# Point mutations in a nanobody designed against MutT

The target was the protein annotated as DNA mismatch repair protein MutT: MVTERRRAARVLLLDGEDRLLLLRGTDPATPGVDWWITPGGGLEPGESTGEAALRELAEETGLREIELGPVVAYDTVAFSFQGRRYEQEQCFHLARVLGAGAGVEPVVGSGLGYGTGSGAGSGFGTGSGFGTGPGFGTGSDSPGGADEPEEHALLLTAKWWTVRELMATRETVYPSGLGEFLEQLLTDGPPVLPVRLSGGV

The starting binder was a nanobody (VHH) of 118 residues: EVQLVESGGGLVQPGRSLTLSCAASGFTVSFSTMGWYRQAPGKQRELVAAIMGSSTDYADSVKGRFTISRDNAKNSIYLQMNSLRPEDTALYYCARIILTAPGESVVWGQGTQVTVSS

Folding the sequences together gives this model.
Amino acid sequence: MVTERRRAARVLLLDGEDRLLLLRGTDPATPGVDWWITPGGGLEPGESTGEAALRELAEETGLREIELGPVVAYDTVAFSFQGRRYEQEQCFHLARVLGAGAGVEPVVGSGLGYGTGSGAGSGFGTGSGFGTGPGFGTGSDSPGGADEPEEHALLLTAKWWTVRELMATRETVYPSGLGEFLEQLLTDGPPVLPVRLSGGV
Amino acid sequence: EVQLVESGGGLVQPGRSLTLSCAASGFTVSFSTMGWYRQAPGKQRELVAAIMGSSTDYADSVKGRFTISRDNAKNSIYLQMNSLRPEDTALYYCARIILTAPGESVVWGQGTQVTVSS
Repeated sequence: MVTERRRAARVLLLDGEDRLLLLRGTDPATPGVDWWITPGGGLEPGESTGEAALRELAEETGLREIELGPVVAYDTVAFSFQGRRYEQEQCFHLARVLGAGAGVEPVVGSGLGYGTGSGAGSGFGTGSGFGTGPGFGTGSDSPGGADEPEEHALLLTAKWWTVRELMATRETVYPSGLGEFLEQLLTDGPPVLPVRLSGGV
Repeated sequence: EVQLVESGGGLVQPGRSLTLSCAASGFTVSFSTMGWYRQAPGKQRELVAAIMGSSTDYADSVKGRFTISRDNAKNSIYLQMNSLRPEDTALYYCARIILTAPGESVVWGQGTQVTVSS
């Protein structure tokens, strides 16, 4: 069953202490139910996955001094939000905070929508024209972007999570298996090919 | 301190091959977007090839002839240049491409000269 199809880019953002940034969110339709999720969101028309990842991170947290890394994972998730049902293909870019970075405090909701993904910067360096969104998430041709204002269901707070915390928590964290994946990523480095994660169905 | 040190440039005849090397220090190449740029006399510096994770991309003028690769154990990238043409003559730069919102910045090596002439 398919209702609304979306493509999204997510960010596995690490600080200098190898902690992962997650954002706590809620849905007004289910008060009192919270979850933790990576920064990210839907691609805008013409946007690469890297452009979307950086834009969404800045919009959601105000963090801009971030080195974007490779896509390391992807999944397909199905969910309902504010009365609509979605099927979303998403990829996960690895990223790191630049500079002294450990303990950098995001400001949830501080970055207003900012058209960095318009293509005006042409991606890599000065005017090369190379795409920055390899393989996954190159659906810049996807016309049906359901970019809804999420004002009332916006993110509540942010937290830097250790692998140990992710493995031990009883709180709902998306995607499932994130602690185990992060542990492998930190031990072995980026995989040769992006890994399919178990997302919600 | 981030450093990029290129080697392997030289004078070659058209149709021949050359391999450029870039040794990196101060960061991990497998985590970063890496690339090769070139600048011919009187021209703008242009991206030739880039590698990020398992993905590579190339300028149209070099597709099928040049191959970028990475050796994580040596923290190095390479550019294999085959079927060289006189228009490939340029100063070739190794680069770390740092993609941030909203822009990007590039850390350059010193460059290595490739000259293709009969």

All structures and outcomes described here were predicted by computation, and none was tested in the laboratory. Residues are numbered sequentially along each chain, without an antibody numbering scheme.

The site centered on a target strand running from I66 to P70. The nanobody's third complementarity-determining region (CDR3) lay along this strand and reached the target's loop residues R64, L98 and F124. CDR1 met target E67, L94 and R96, while CDR2 covered target G69, P70 and F130, and the framework rested against target S128. In each round, one mutation was made in the best design so far, called the incumbent, and the two were compared.

1. The first mutation was E104K, which reversed the charge of a CDR3 glutamate that only grazed target G123, G125 and T126. Adding it to the binder was predicted to make little difference to binding. The pose shifted, and the lysine found no lasting contact with the target. The position was probably too peripheral for its charge to matter, and the starting design remained the incumbent.

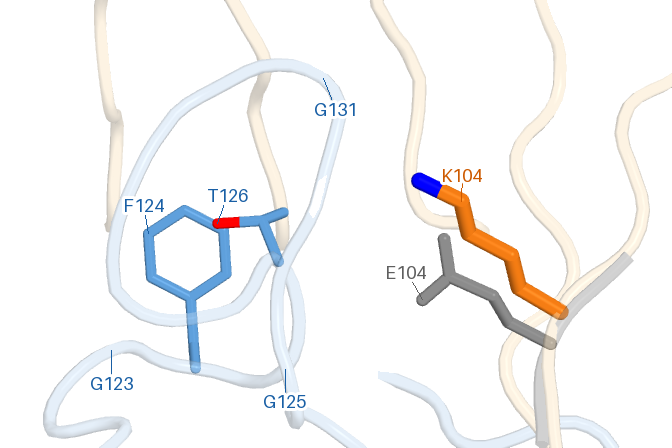
Binder mutation E104K is shown near target G123 to T126, with the old side chain in gray, the new one in orange and target residues in blue. In every panel, a dashed line is a polar contact in that particular model; the text counts only contacts that most of the models share.

2. In CDR2, G53W put the largest side chain in place of a glycine that lightly touched target P70. The modeling suggested that this greatly loosened binding relative to the incumbent. The variant could not be placed on the target with confidence, so its contacts were unknown, although a lack of room for the indole ring was a plausible cause. Glycine was retained.

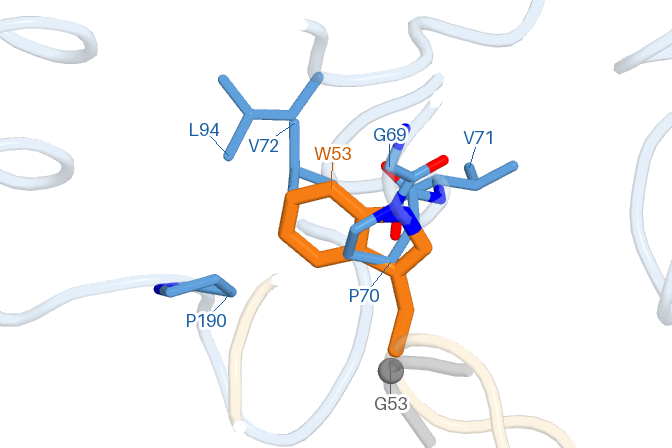
The G53W variant is laid onto the incumbent's pose beside target G69 to V72, L94 and P190.

3. The neighboring CDR2 serine, which brushed target V192, L193 and P194, was made hydrophobic by S54I. With this mutation in place, predicted binding was about the same as for the incumbent. The isoleucine packed against target L193, and binder S30 gained a contact with target P190. These additions may have buried too little surface to count, and the mutation was not kept.

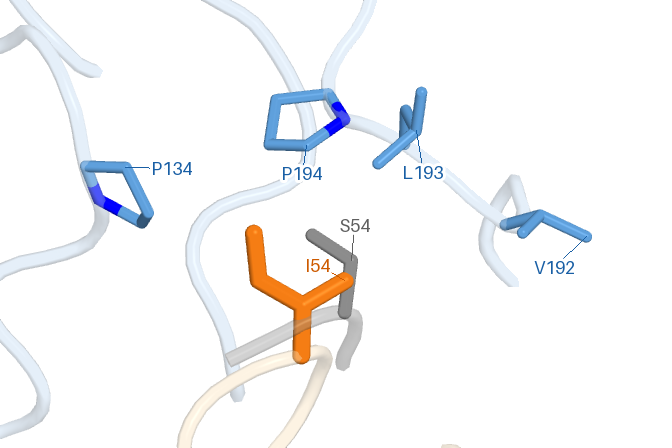
Binder mutation S54I is shown with target V192, L193 and P194.

4. T33M lengthened a CDR1 residue that had made only marginal contact with target L68. Of the incumbent and this variant, the better predicted binder was the variant. The methionine reached target F130 and the pose shifted, bringing binder S30 against target P190 and binder D57 against target F124. A flexible, nonpolar side chain suits an aromatic ring, so this packing probably helped, perhaps together with the altered pose. T33M was carried forward.

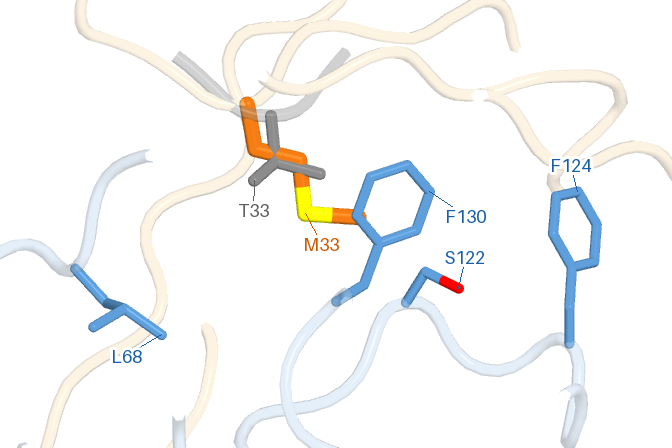
Binder mutation T33M is shown with target L68, F124 and F130.

5. In CDR3, I98H replaced an isoleucine that lay against target E67 and L98. Adding this mutation was expected to make binding much weaker. No reliable pose emerged. The flat, polar imidazole was presumably a poor substitute for a branched hydrocarbon beside the target's leucine, and the isoleucine stayed.

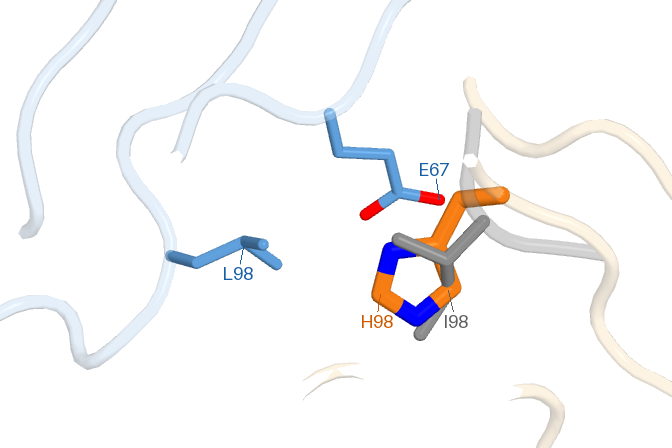
The I98H variant is superimposed on the incumbent's pose next to target E67 and L98.

6. T100D introduced a negative charge where a CDR3 threonine had rested on target I66. The calculations suggested a far looser association than the incumbent's and left the arrangement of the complex uncertain. Aspartate lacks threonine's methyl group and is costly to strip of water, and the target's nearby E65 and E67 may also have repelled it. The mutation was discarded.

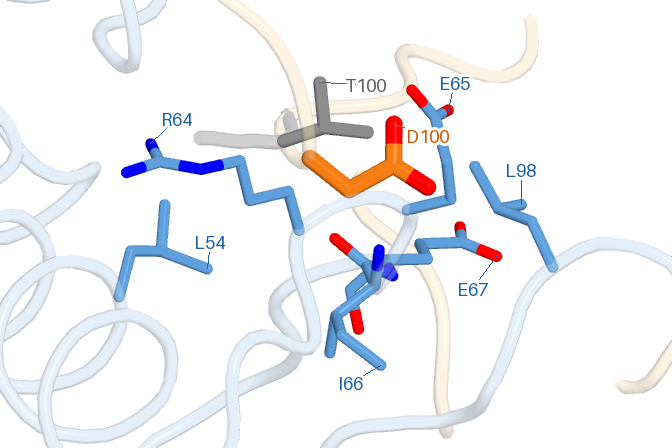
The T100D variant is laid onto the incumbent's pose alongside target R64 to E67.

7. G53L placed an aliphatic side chain on the CDR2 glycine at the edge of target P70. With leucine in place, computed binding was far weaker than for the incumbent, which was retained. As with tryptophan, no dependable pose was found. The shared result suggested that the difficulty lay in added bulk or the loss of glycine, whether or not the replacement was aromatic.

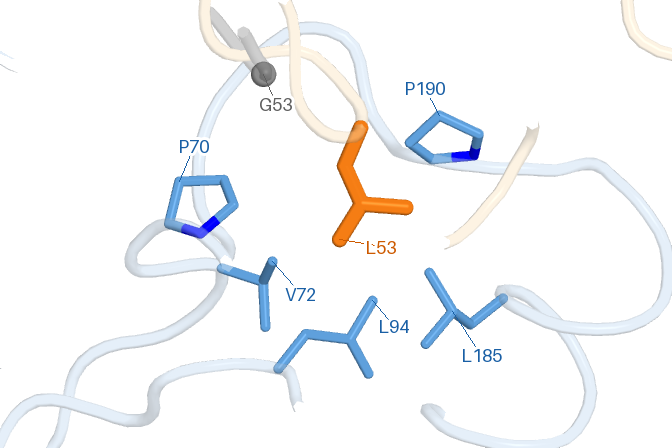
Binder mutation G53L is shown among target P70, V72, L94, L185 and P190.

8. S30G removed the side chain of a CDR1 serine that sat against target P190. Between the incumbent and this variant, neither was predicted to be the better binder. The glycine merely skimmed target P70 and P190, and binder F31 lost its packing against target R96. Those contacts apparently contributed little or were compensated, and the incumbent stood.

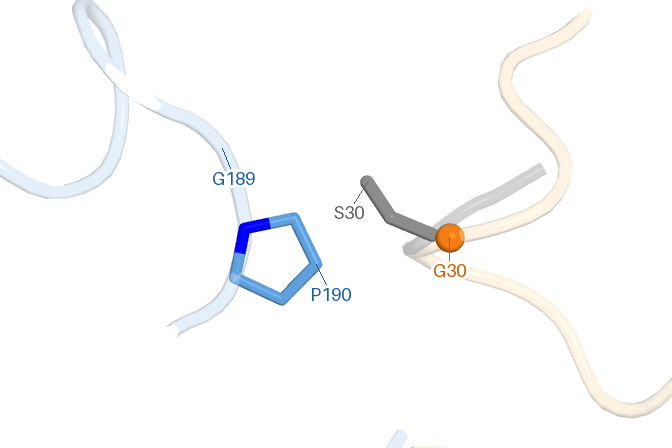
Binder mutation S30G is shown beside target G189 and P190.

9. L99M altered a CDR3 leucine that both packed against target L68 and shared a backbone hydrogen bond with it. Introducing methionine was expected to leave binding essentially unchanged. Both interactions survived, probably because the hydrogen bond involved no side-chain atoms and the two residues are similar in size and hydrophobicity. Leucine was kept.

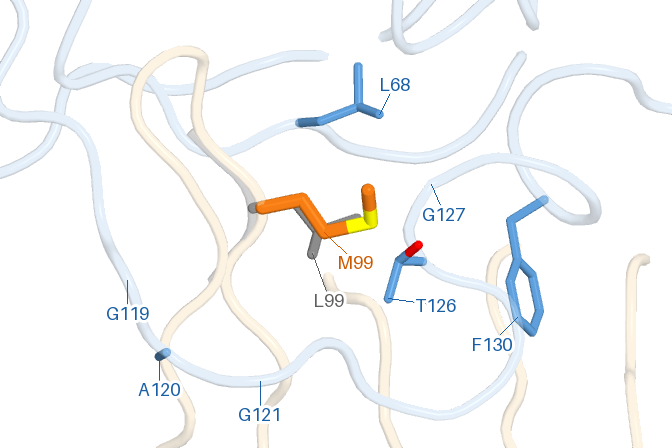
Binder mutation L99M is shown with target L68 and loop residues including A120 and F130.

10. In CDR1, S32E replaced a serine that was hydrogen-bonded to target E67. The modeling indicated that binding became much looser than in the incumbent, and it yielded no trustworthy pose. A likely explanation was that a small hydrogen-bond donor had given way to a longer, negatively charged group facing another carboxylate. The mutation was dropped.

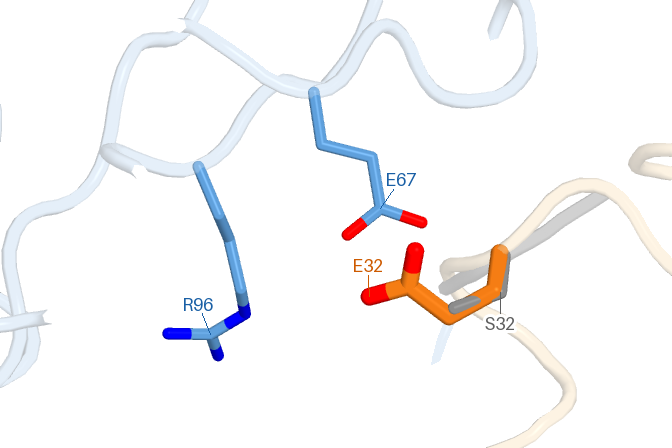
The S32E variant is overlaid on the incumbent's pose near target E67 and R96.

11. F31W enlarged the CDR1 aromatic ring that contacted target L94, R96, G189 and P190. With tryptophan in place, predicted binding was stronger than for the incumbent. The indole kept target L94, R96 and P190, gave up G189 and reached L14. Its broader face probably covered this largely hydrophobic patch more fully. F31W joined T33M in the incumbent.

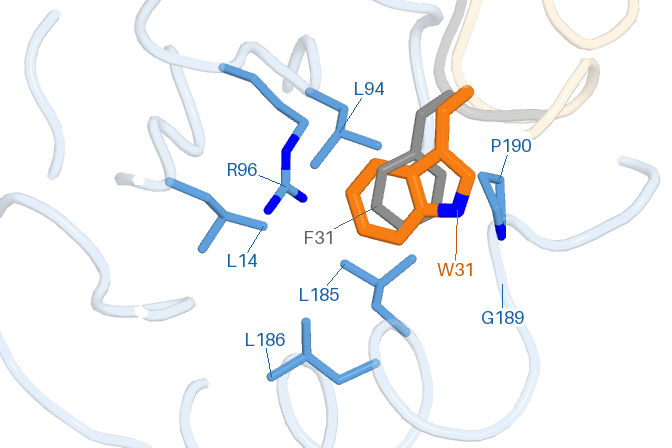
Binder mutation F31W is shown among target L14, L94, R96, L186 and P190.

12. P102S exchanged a CDR3 proline, which leaned on target R64, for a small polar residue. Of the two designs, the variant was computed to be the better binder. The serine formed a hydrogen bond to target E65. That bond may have supplied the gain, although removing the proline ring could also have let the loop settle more comfortably. P102S was carried forward as well.

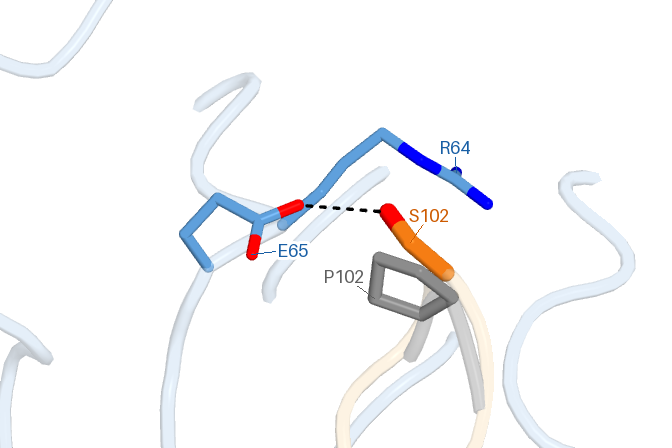
Binder mutation P102S is shown with target R64 and E65.

13. S102W then put a bulky ring in place of the serine bonded to target E65. This mutation was predicted to make binding weaker. The tryptophan packed against target R64 and E65, but the hydrogen bond disappeared and the pose shifted. Binder A101 lost its backbone-to-backbone hydrogen bond with target R64, and binder M52 and S55 parted from target F130. The new packing apparently did not repay these losses, and serine stayed.

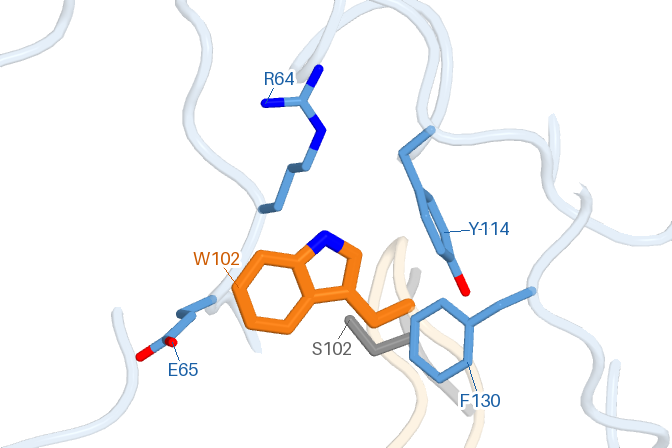
Binder mutation S102W is shown with target R64, E65, Y114 and F130.

14. G53A added just a methyl group to the CDR2 glycine bordering target P70. The modeled complex suggested much looser binding than for the incumbent, so glycine was again retained. The alanine packed against target P70, a contact that did not itself explain the loss. Since small and large replacements had all fared badly, the loop may have needed a backbone conformation or closeness of approach that only glycine allowed.

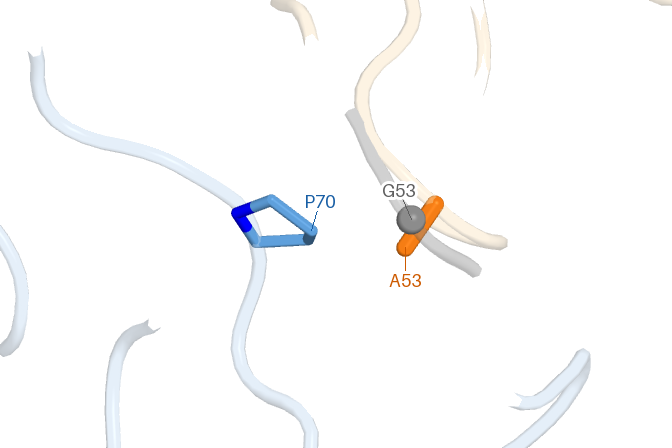
Binder mutation G53A is shown next to target P70.

15. W31Y substituted tyrosine for the CDR1 tryptophan, which by then touched target L14, L94, R96, L186 and P190. With this change, modeled binding was weaker than for the incumbent. The tyrosine no longer reached target L14 or L186, and in the shifted pose binder M33, A50 and M52 all lost their packing against target F130. Binder S32 regained a hydrogen bond to target E67, but this seemingly could not offset the reduced hydrophobic contact. Tryptophan was kept.

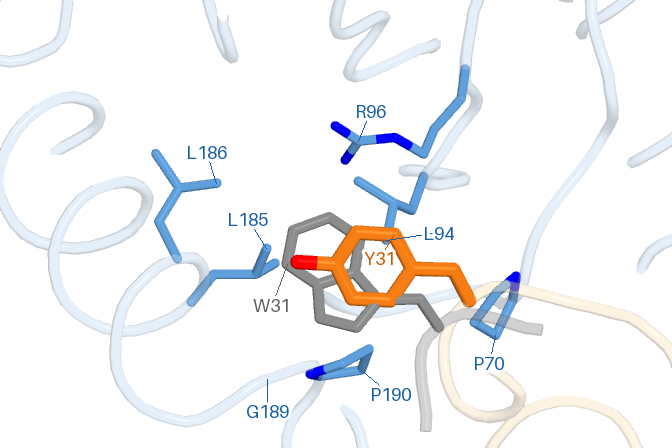
Binder mutation W31Y is shown among target L94, R96, L186 and P190.

16. R96L removed the positive charge of the binder's own R96, a CDR3 residue that formed a salt bridge with target E67. Of the pair, the incumbent was by far the better predicted binder, and it was retained. The shorter, uncharged leucine hardly reached the glutamate, which pointed to the lost salt bridge as the main cost.

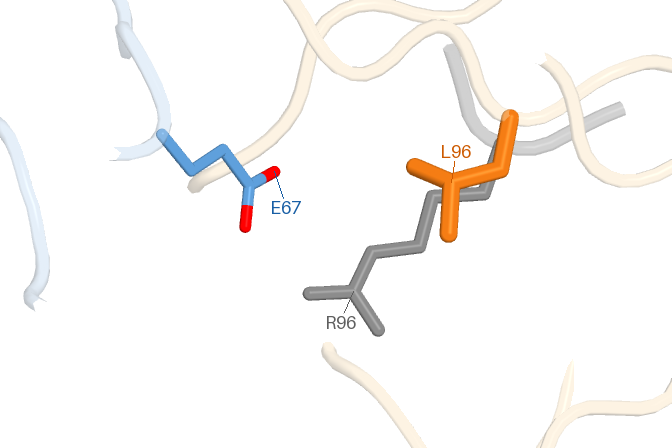
Binder mutation R96L is shown with target E67.

17. I98F offered an aromatic ring where the CDR3 isoleucine met target E67 and L98. Adding it was expected to weaken binding greatly. The phenylalanine touched the same two residues, so the contacts alone gave no explanation. Taken with the histidine result, this suggested that the position depended on isoleucine's compact, branched shape and that hydrophobicity was not enough. The incumbent stood.

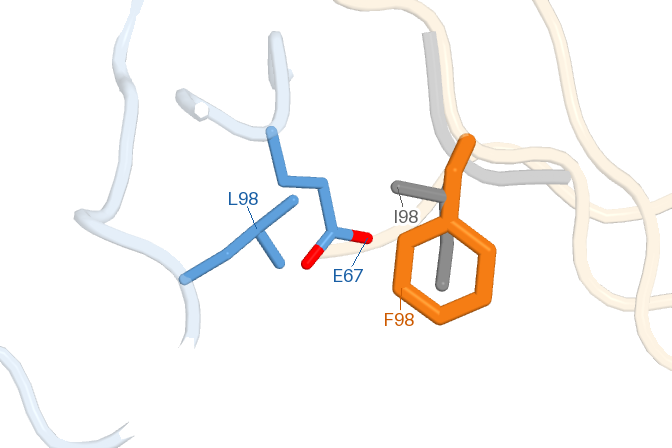
Binder mutation I98F is shown against target E67 and L98.

The best design overall carried T33M, F31W and P102S. It had a confidently modeled interface and was predicted to bind far better than the starting nanobody. Its sequence was: EVQLVESGGGLVQPGRSLTLSCAASGFTVSWSMMGWYRQAPGKQRELVAAIMGSSTDYADSVKGRFTISRDNAKNSIYLQMNSLRPEDTALYYCARIILTASGESVVWGQGTQVTVSS

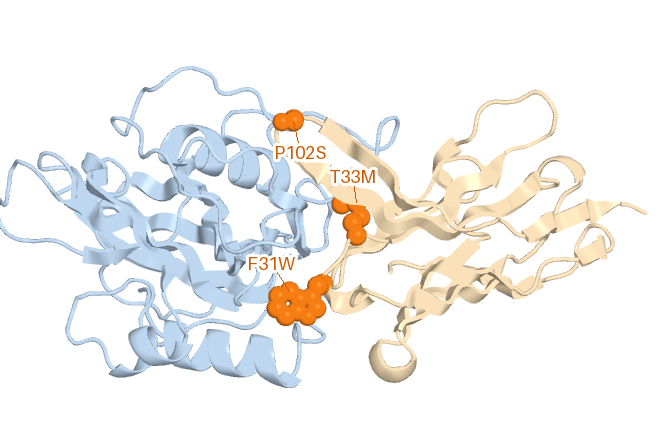
The whole final complex is shown with the target in pale blue, the binder in pale orange and the side chains that differ from the start as orange spheres.

The predictions favored a binder whose CDR3 followed the target closely from R64 to L68. This meant an arginine at binder position 96 to pair with target E67, a branched aliphatic residue at 98 against target E67 and L98, and a threonine at 100 against target I66. Backbone hydrogen bonds from binder positions 99 and 101 accompanied these contacts, and a small hydrogen-bonding residue at 102 suited target E65. Two hydrophobic areas completed the site. Tryptophan at binder position 31 best covered the patch around target L14, L94, L186 and P190, while methionine at 33 joined binder A50, M52 and S55 around target F130.

The predictions disfavored every replacement tried for binder G53, acidic residues at 32 or 100, rings at 98, the loss of charge at 96 and, less severely, a smaller ring at 31 or a bulky one at 102. Binder positions 30, 54, 99 and 104 each tolerated the one substitution examined, with no predicted gain in binding.